Questions of Charge and Fit: An Antibody Against a YkgJ Family Protein

The target is a YkgJ family cysteine cluster protein from Bacteria; its residues carry no prefix here: MTDLEFEELCIRCGGCCGSFDGNPCEHLRRDEKGLCYCAIYENRFGWHKTVSRRELECVPIIEKLTEEWIGEHVCAYKRKFEKN

The starting binder is an antibody Fv, with heavy-chain residues marked H: and light-chain residues L:, each chain numbered sequentially as shown: VH: QVQLQQPGAELVKPGASVKLSCKASGYTFTDYFLHWVKQRPGRGLEWIGRIDPFFDKPAYNEKFKSKATLQVDKPSSTAYMQLSSLTSEDSAVYYCARGHNGRSDNAAYWGQGTTLTVSS VL: QAVVTQESALTTSPGETVTLTCRSSTGAGIRLRSENWVQEKPDHLFTGLIGGKSYKQPGVPARFSGSLIGDKAALTITGGQTEDEAIYFCALRALFARVFGGGTKLTVL

A model of the two together, with the target as the first chain:
């Protein structure tokens, strides 16, 4: 699977960035269709603040699959790798 | 400030069902998973399952899939665990605990537990 | 299926440093993103100590810290106190499941 094919699996639900709770990453945005994106996508990896000023670490999604977050069952990556 | 309130004790007969409650306060109920844990003397802790209260979406330990059913009532900020076909092996203390959401500010808070006694 | 292993008992003295460990039976490395350390004191009093990414929970004394040592998660108590006598559980997470270790009974003499 190419890197582009892997990135295209994402349905842009934003759950891993806290889109479903009241304390998302400060860089989380929604486009005009309501799909989530990161305002600093090319520089997204590392430690960031949430809207309530707590710490959150952004890493490649494959490394986050053992973490829990509200709405995680919606995540296309978790769904794909749950069966494997 | 964060509180998970559980009844102290339940006494039930073998073969019956019971519904244990966990009332949450001091935080936004739908922002955190709620976990259920079983403790028997000398047996440590067993994770039963968790529920995503925003989506009403449970996940279970395979050992408990036929025993436990997890539910929430969002208006009352209350989680429930139903245990079916009770036997003496189900006699234990059952805890609810607020889970993490992947952030540094996410403390784990535990209820005081409900002691379930299954006795004929 | 994964089994999480902890020391069954450890003894320390006030002022000493003690390290409790937690290991998965699958041999996979433990990531500090998903581990939890909880303390049980008498009358079923559970307190979360360390959350994912080794973050210390609010109000937990400075002497408690989480780390990764080889393939094990570790809870270190630097300068242990008599009130640290308790049972310490480690829990690890995989996708939608969580597994507790058997707990370590720490005695402070």

Both the structures and the verdicts on binding below come from computation, with models building each interface and scoring it, and nothing here was measured.

What happens if two aromatic residues of the heavy chain change together, H:Phe33Tyr/H:Phe55Leu? In the starting design, H:Phe33, in the first heavy loop, lies against the target's Glu68, Trp69, Ile70 and Glu72. H:Phe55, in the second, covers Phe20, Gly71 and His73. The pair ranks far worse, so the starting design remains the current lead. Neither new side chain is placed with confidence, so the contacts cannot explain the fall or divide the blame.

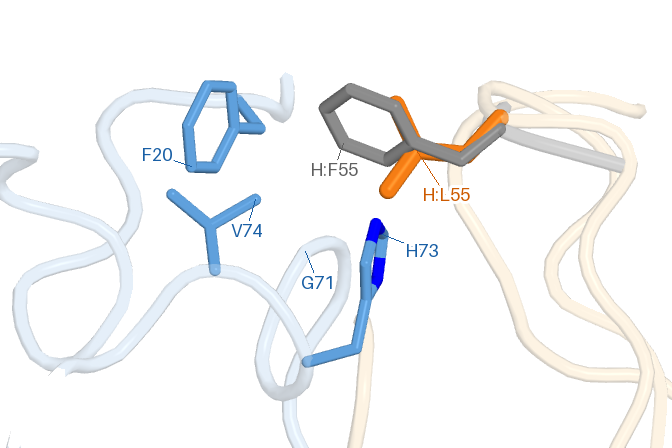
H:Phe55Leu laid onto the earlier design's pose, near Phe20, Gly71, His73 and Val74, with the old side chain gray, the new one orange and the target blue. These views use one predicted model apiece and draw its polar contacts as dashes; the text goes by what most predictions agree on, which may be fewer bonds.

Next, what does H:Asp31Arg do? H:Asp31, in the first heavy loop, rests against the target's Asp21, one acid beside another. The replacement ranks better and becomes the current lead. H:Arg31 still lies against Asp21 and its side chain now hydrogen-bonds to that residue's backbone. The likely reason is charge: an acid facing an acid has gone.

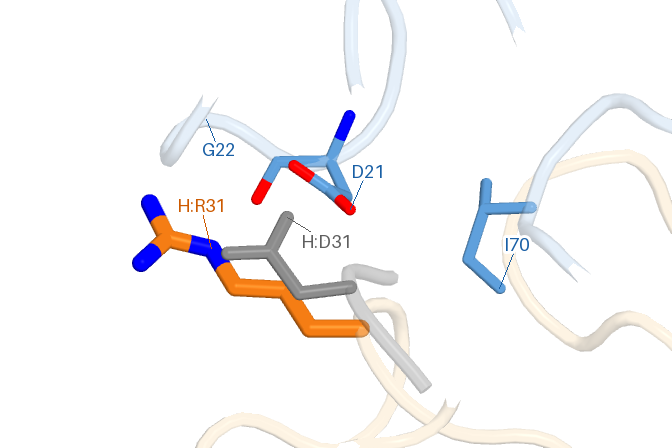
H:Asp31Arg beside the target's Asp21, Gly22 and Ile70.

Can H:Phe55 shrink if the light chain gains an aromatic, as in H:Phe55Leu/L:Arg93Phe? In the current lead H:Phe55 touches Phe20, Ile70, Gly71 and His73, while L:Arg93, in the third light loop, touches Thr66. Computed binding goes down, and the pair is dropped. H:Leu55 keeps Gly71 and His73 but loses Phe20 and Ile70. L:Phe93 reaches Thr66, Glu67 and Glu68. The smaller leucine probably covers less of the greasy surface, though the round does not separate the two replacements.

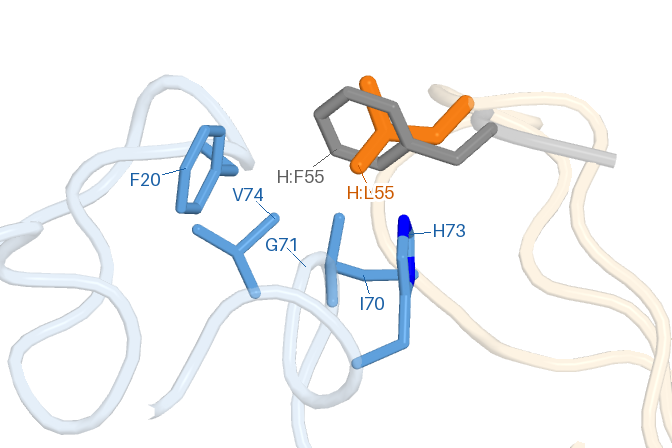
H:Phe55Leu near the target's Phe20, Ile70, Gly71, His73 and Val74.

How much do H:Phe33 and its neighbor H:Arg50 depend on their exact chemistry? Consider H:Phe33His/H:Arg50Tyr. H:Phe33 still covers Glu68, Trp69, Ile70 and Glu72; H:Arg50, in the second heavy loop, forms salt bridges with Glu68 and Glu72, with Lys78 close by. The pair is predicted to be tolerated, ranking about level, and the current lead stays. H:His33 hydrogen-bonds to Glu68 and to the backbone of Trp69, and H:Tyr50 hydrogen-bonds to Glu72. These polar contacts may make up for the lost salt bridges.

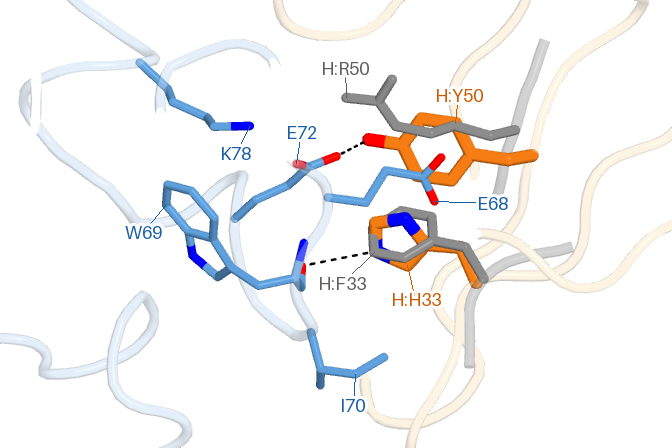
H:Phe33His and H:Arg50Tyr near the target's Glu68, Trp69, Ile70, Glu72 and Lys78.

Suppose a positive charge leaves the heavy chain and another arrives on the light chain: H:Arg50Gln/L:Leu32Arg. H:Arg50 has its salt bridges to Glu68 and Glu72; L:Leu32, in the first light loop, lies against Glu63 and Thr66. This round is predicted to be severely damaging, and the current lead stands. H:Gln50 makes only faint contact with the two glutamates. L:Arg32 does gain a salt bridge with Glu67 and a hydrogen bond to the backbone of Glu63. Still, the whole pose shifts, and H:His35 loses its hydrogen bond to Glu68. Losing the charge at H:50 may contribute, but the shift clouds any simple account.

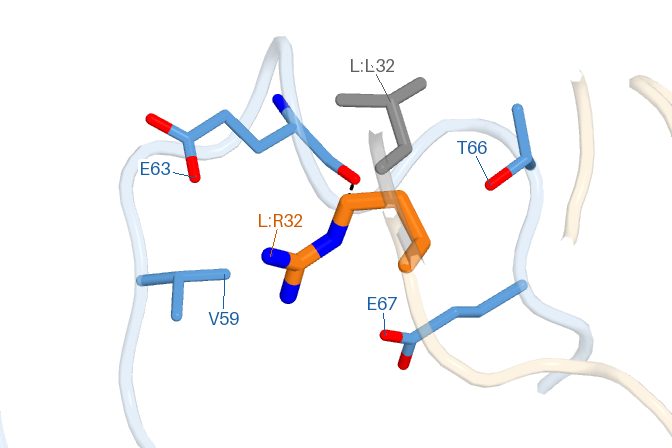
L:Leu32Arg near the target's Val59, Glu63, Thr66 and Glu67.

Do charges survive a change of length or shape? Try H:Asp52Glu/H:Arg103Lys. H:Asp52, in the second heavy loop, touches Ile70 and hydrogen-bonds to the backbone of Gly71. H:Arg103, in the third, forms a salt bridge with Asp21 and hydrogen-bonds to the backbone of Asn23. Predicted affinity decreases, and neither replacement is kept. H:Glu52 holds its old contacts and adds a hydrogen bond to His73. H:Lys103 keeps the salt bridge and touches Thr50, but loses the bond to Asn23, which may be the cost.

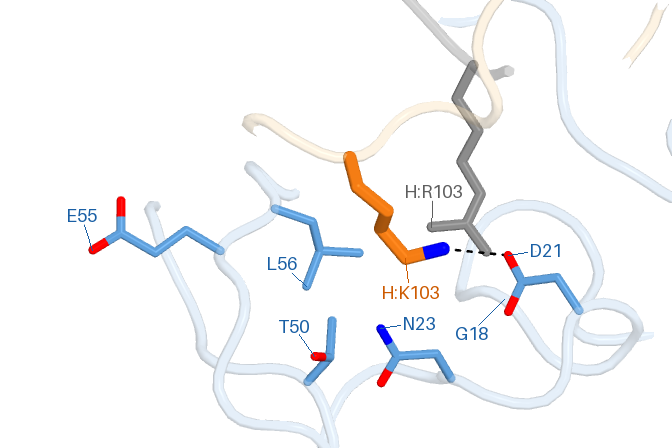
H:Arg103Lys, with the old binder laid onto the new pose, near Gly18, Asp21, Asn23, Thr50, Glu55 and Leu56.

With glutamates nearby, would a positive charge suit position 33? H:Phe33Arg, made alone, replaces the aromatic ring that covers Glu68, Trp69, Ile70 and Glu72. It is predicted to be very harmful, and H:Phe33 remains. No reliable placement emerges for H:Arg33, so the contacts do not say why. Perhaps a charged chain sits poorly against Trp69 and Ile70.

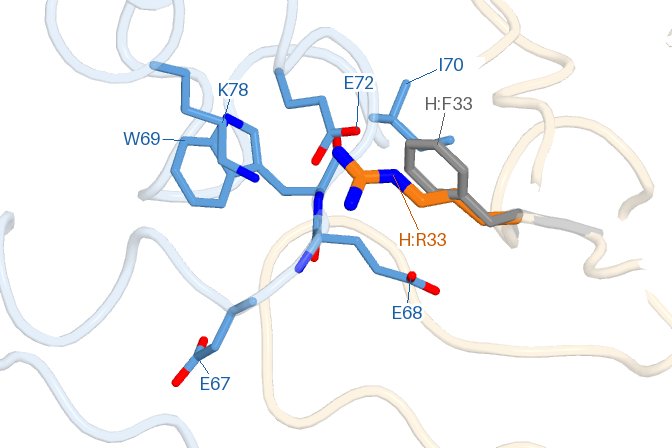
H:Phe33Arg laid onto the earlier design's pose, near Glu67, Glu68, Trp69, Ile70, Glu72 and Lys78.

Now remove one acid and add another: H:Asp105Asn/L:Phe96Asp. In the current lead H:Asp105, in the third heavy loop, has no steady contact, while L:Phe96, in the third light loop, covers Phe81 and Glu82. The pair ranks worse and is set aside. Neither new residue finds a steady contact. L:Asp96 probably suits this patch badly, since it is small and charged where Phe81 is greasy and Glu82 is itself acidic.

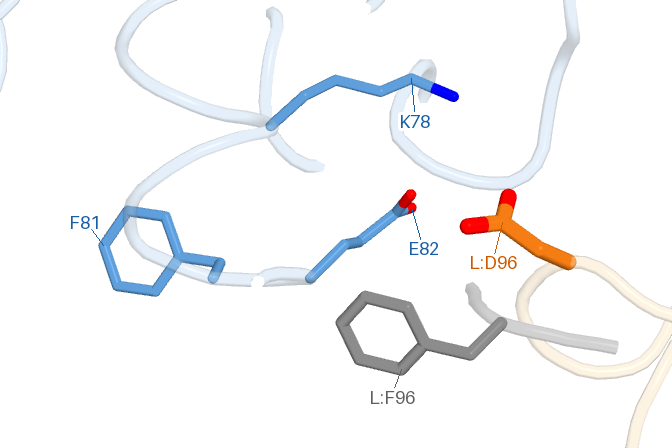
L:Phe96Asp near the target's Lys78, Phe81 and Glu82.

Does H:103 need a positive charge at all? H:Arg103Tyr gives up the arginine that pairs with Asp21 and bonds to the backbone of Asn23. Computed binding hardly moves, and H:Arg103 stays. H:Tyr103 loses the salt bridge, keeps the hydrogen bond to Asn23 and gains contact with Thr50 and Leu56. That new packing may offset the missing charge.

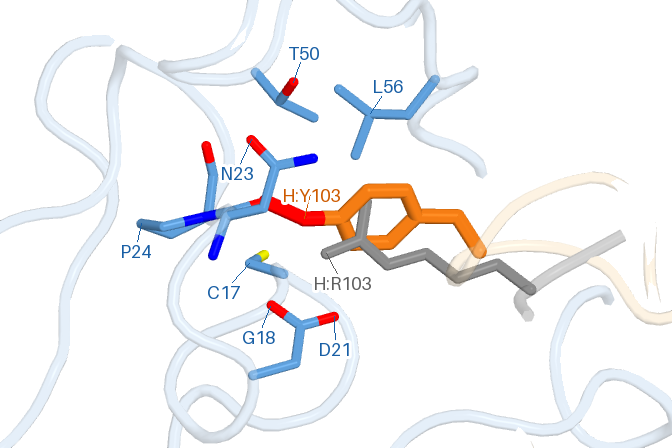
H:Arg103Tyr near the target's Cys17, Gly18, Asp21, Asn23, Pro24, Thr50 and Leu56.

What of residues that do little at the interface? In H:Tyr32Phe/H:His100Gln, H:Tyr32, in the first heavy loop, only grazes Ile70, and H:His100, in the third, has no steady contact. The pair is predicted to be harmful, and the current lead is unchanged. H:Phe32 still grazes Ile70, and H:Gln100 lightly meets Arg54, so the direct contacts do not explain the loss. Nearby, H:Arg31 and H:His35 lose their hydrogen bonds to Asp21 and Glu68, which may matter.

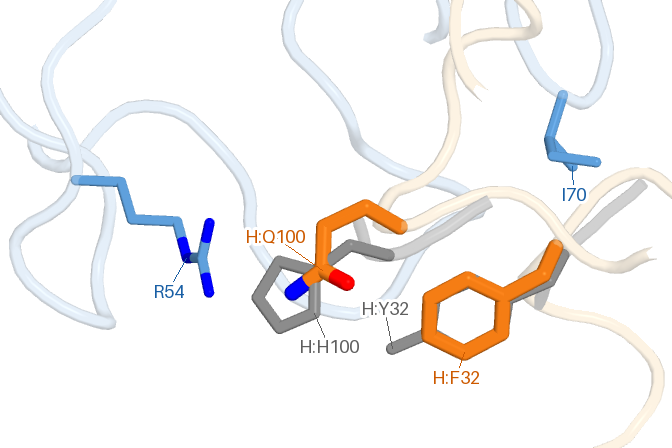
H:Tyr32Phe and H:His100Gln, with the old binder laid onto the new pose, near Arg54 and Ile70.

Can an idle position be put to work? Take H:Ser104Arg/L:Leu95Ile. H:Ser104, in the third heavy loop, has no steady contact in the current lead; L:Leu95, in the third light loop, lies against Leu65. Predicted affinity increases, and both replacements are carried forward. H:Arg104 forms a salt bridge with Glu55 and touches Trp47. L:Ile95 covers Leu65, Lys78 and Phe81, and its backbone hydrogen-bonds to Lys78. Opposite charges and added greasy contact both fit the gain, but the round cannot apportion it.

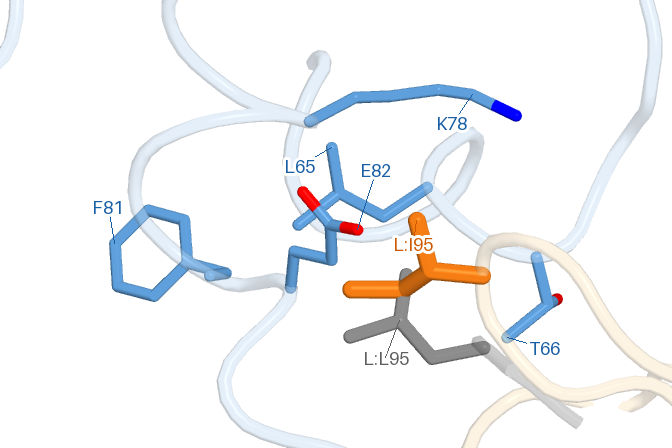
L:Leu95Ile near the target's Leu65, Thr66, Lys78, Phe81 and Glu82.

Does that new arginine need its charge? H:Arg104Glu/L:Ser34Tyr reverses it, ending the salt bridge with Glu55, and enlarges L:Ser34, which touches Thr66 from the first light loop. The pair ranks about the same, so H:Arg104 and L:Ser34 stay. H:Glu104 hydrogen-bonds to Asn23 but sits near the like-charged Asp21, while L:Tyr34 meets Glu67. Gains elsewhere, such as a salt bridge from L:Arg33 to Glu63, may balance the loss.

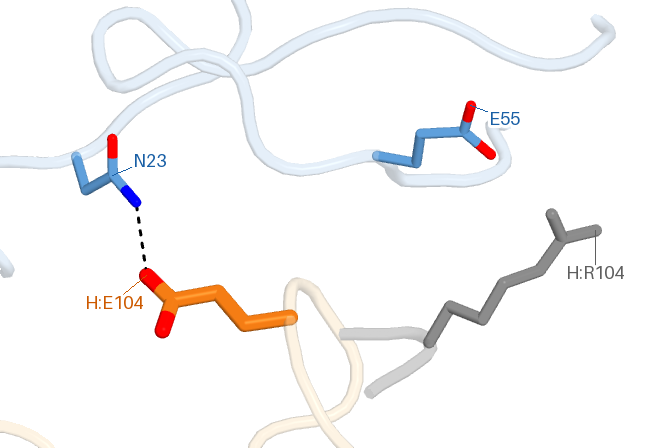
H:Arg104Glu, with the old binder laid onto the new pose, near Asn23 and Glu55.

Would a smaller greasy residue do at H:33, with an acid added at H:106? In H:Phe33Leu/H:Asn106Asp, the phenylalanine covers Glu68, Trp69, Ile70 and Glu72, and H:Asn106, in the third heavy loop, only brushes Arg54. The pair is predicted to be advantageous and becomes the current lead. H:Leu33 keeps all but Glu72, and H:Asp106 forms a salt bridge with Arg54. That pairing of opposite charges is a plausible source of the gain, though neither replacement is tested alone.

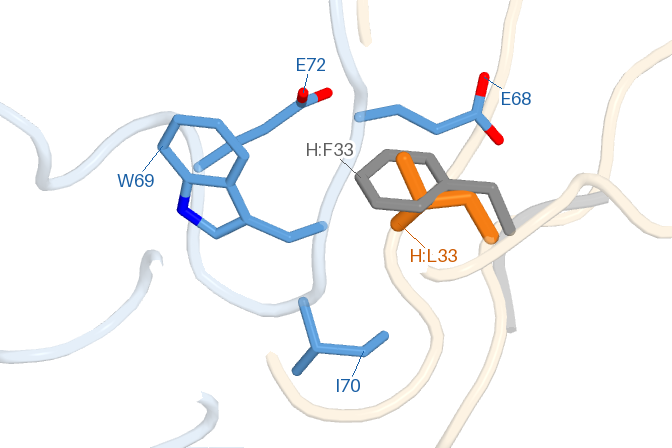
H:Phe33Leu near the target's Glu68, Trp69, Ile70 and Glu72.

Does a longer polar side chain help at L:34? L:Ser34Gln replaces a serine that only skims Thr66. It is predicted to be harmless but no improvement, and the serine stays. L:Gln34 makes fuller contact with Thr66, yet reaches no new partner, which may be why little changes.

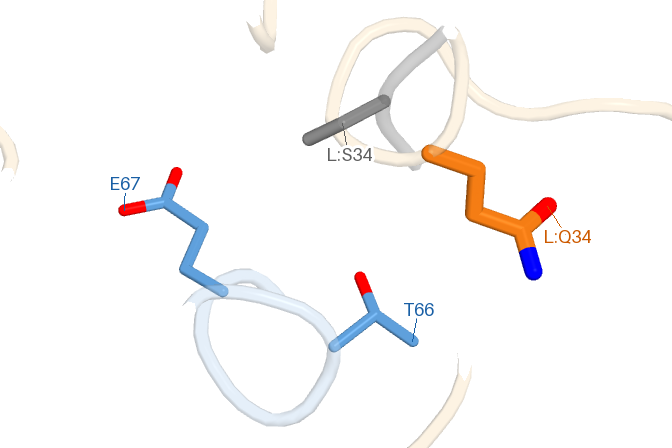
L:Ser34Gln near the target's Thr66 and Glu67.

What if H:31 gives up its side chain while the light chain trades one base for another? In H:Arg31Gly/L:Lys53Arg, H:Arg31 holds the backbone of Asp21, and L:Lys53, in the second light loop, lightly meets Glu57. Computed binding goes neither up nor down in any clear way, and neither replacement is kept. H:Gly31 has only slight contact with Asp21 and Ile70. L:Arg53 forms salt bridges with Glu57 and Glu67 and touches Val59, despite Lys64 nearby. Its new charge pairs may compensate for the lost arginine.

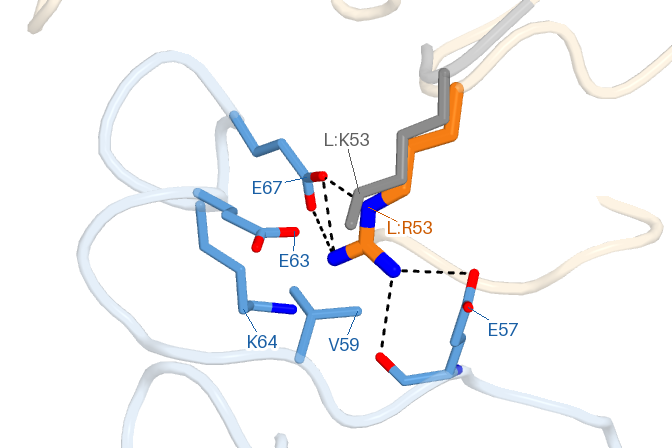
L:Lys53Arg near the target's Glu57, Val59, Glu63, Lys64 and Glu67.

Does H:Tyr32, which brushes Arg54 and Ile70, matter on its own? H:Tyr32His is predicted to be tolerated, with no real change in rank, and the tyrosine remains. H:His32 still brushes Ile70. H:Asp106 loses its salt bridge with Arg54, while H:Asp105 now touches that arginine. With so little contact before or after, a small effect is unsurprising.

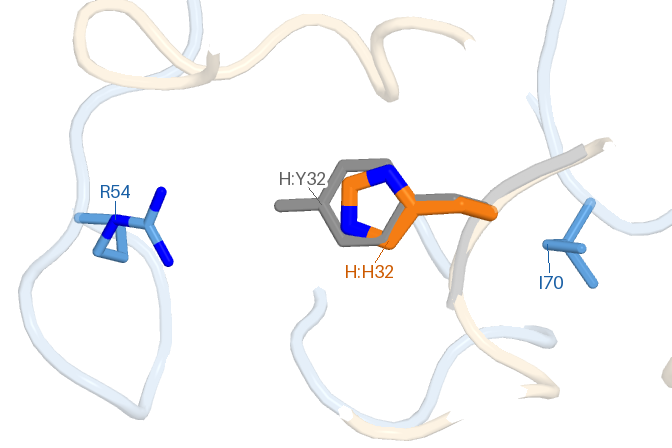
H:Tyr32His near the target's Arg54 and Ile70.

And if that tyrosine becomes greasy and flexible while L:34 loses its side chain? H:Tyr32Met/L:Ser34Gly alters two residues whose contacts, with Arg54 and Ile70 and with Thr66, are slight. Predicted affinity stays about level, and the current lead holds. H:Met32 grazes Ile70, and L:Gly34 has no steady contact. Both positions probably had little to lose.

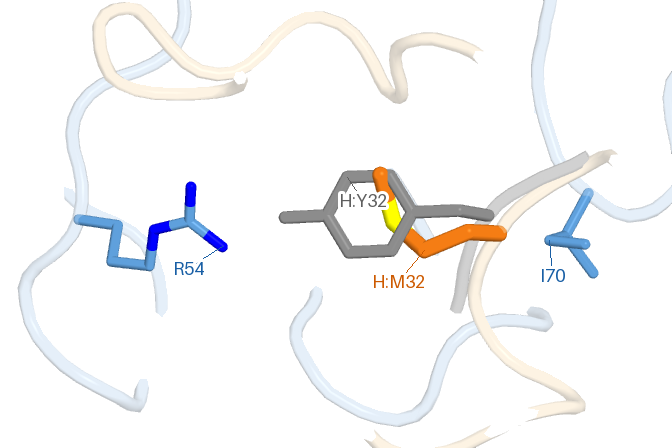
H:Tyr32Met near the target's Arg54 and Ile70.

Can a bare glycine in the third heavy loop be filled while L:53 again becomes arginine? In H:Gly102Ile/L:Lys53Arg, H:Gly102 makes slight contact with Glu55 and Leu56, and L:Lys53 with Glu57. The pair ranks better and is carried forward. H:Ile102 covers Cys17, Leu56 and Trp69. L:Arg53 forms salt bridges with Glu57, Glu63 and Glu67 and hydrogen-bonds to the backbone of Glu63. Greasy contact and opposite charge both fit the gain, but their shares are unknown.

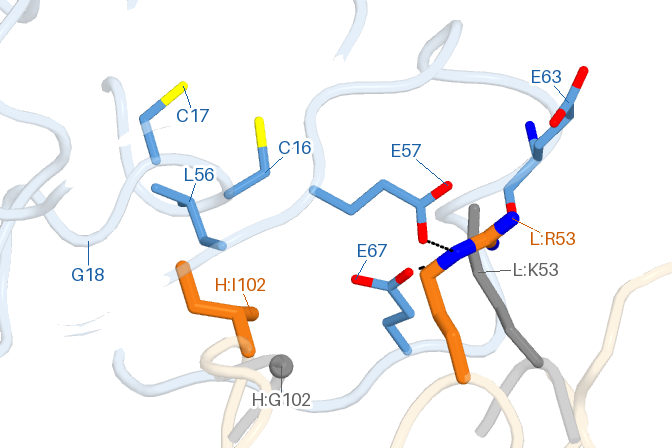
H:Gly102Ile and L:Lys53Arg near the target's Cys16, Cys17, Gly18, Leu56, Glu57, Glu63 and Glu67.

That last design is the overall best, and it is predicted to rank far better than the start. It carries H:Asp31Arg, H:Phe33Leu, H:Gly102Ile, H:Ser104Arg, H:Asn106Asp, L:Lys53Arg and L:Leu95Ile: VH: QVQLQQPGAELVKPGASVKLSCKASGYTFTRYLLHWVKQRPGRGLEWIGRIDPFFDKPAYNEKFKSKATLQVDKPSSTAYMQLSSLTSEDSAVYYCARGHNIRRDDAAYWGQGTTLTVSS VL: QAVVTQESALTTSPGETVTLTCRSSTGAGIRLRSENWVQEKPDHLFTGLIGGRSYKQPGVPARFSGSLIGDKAALTITGGQTEDEAIYFCALRAIFARVFGGGTKLTVL

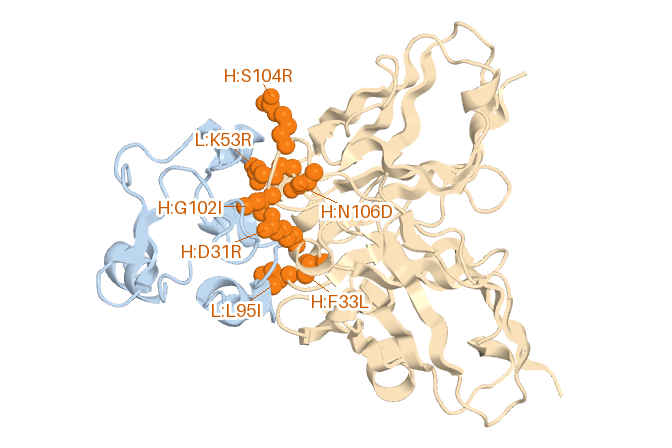
The whole final complex, with the target pale blue, the binder pale orange and the side chains that differ from the start as orange spheres.

So what does this target want from a binder? The predictions favor greasy side chains around its Trp69 and Ile70: leucine or phenylalanine at H:33, where arginine alone does great harm, and isoleucine at H:102. They also favor keeping phenylalanine at H:55, since leucine there appears only in losing pairs. On the light chain, isoleucine at L:95 and phenylalanine at L:96 suit the patch around Leu65 and Phe81, and an acid at L:96 looks unwise, though it was tried only in a pair.

The target's many glutamates favor bases at H:50 and L:53, although tyrosine at H:50 is tolerated in one pair. Near Asp21, avoid an acid at H:31; arginine there is the clearest single gain. At H:103, arginine and tyrosine score alike. Arg54 calls for the opposite charge, which H:Asp106 supplies. H:Arg104 pairs with Glu55, but the level result with glutamate warns against leaning on it. H:32 and L:34 accept several side chains without benefit, so they look like poor places to seek gains.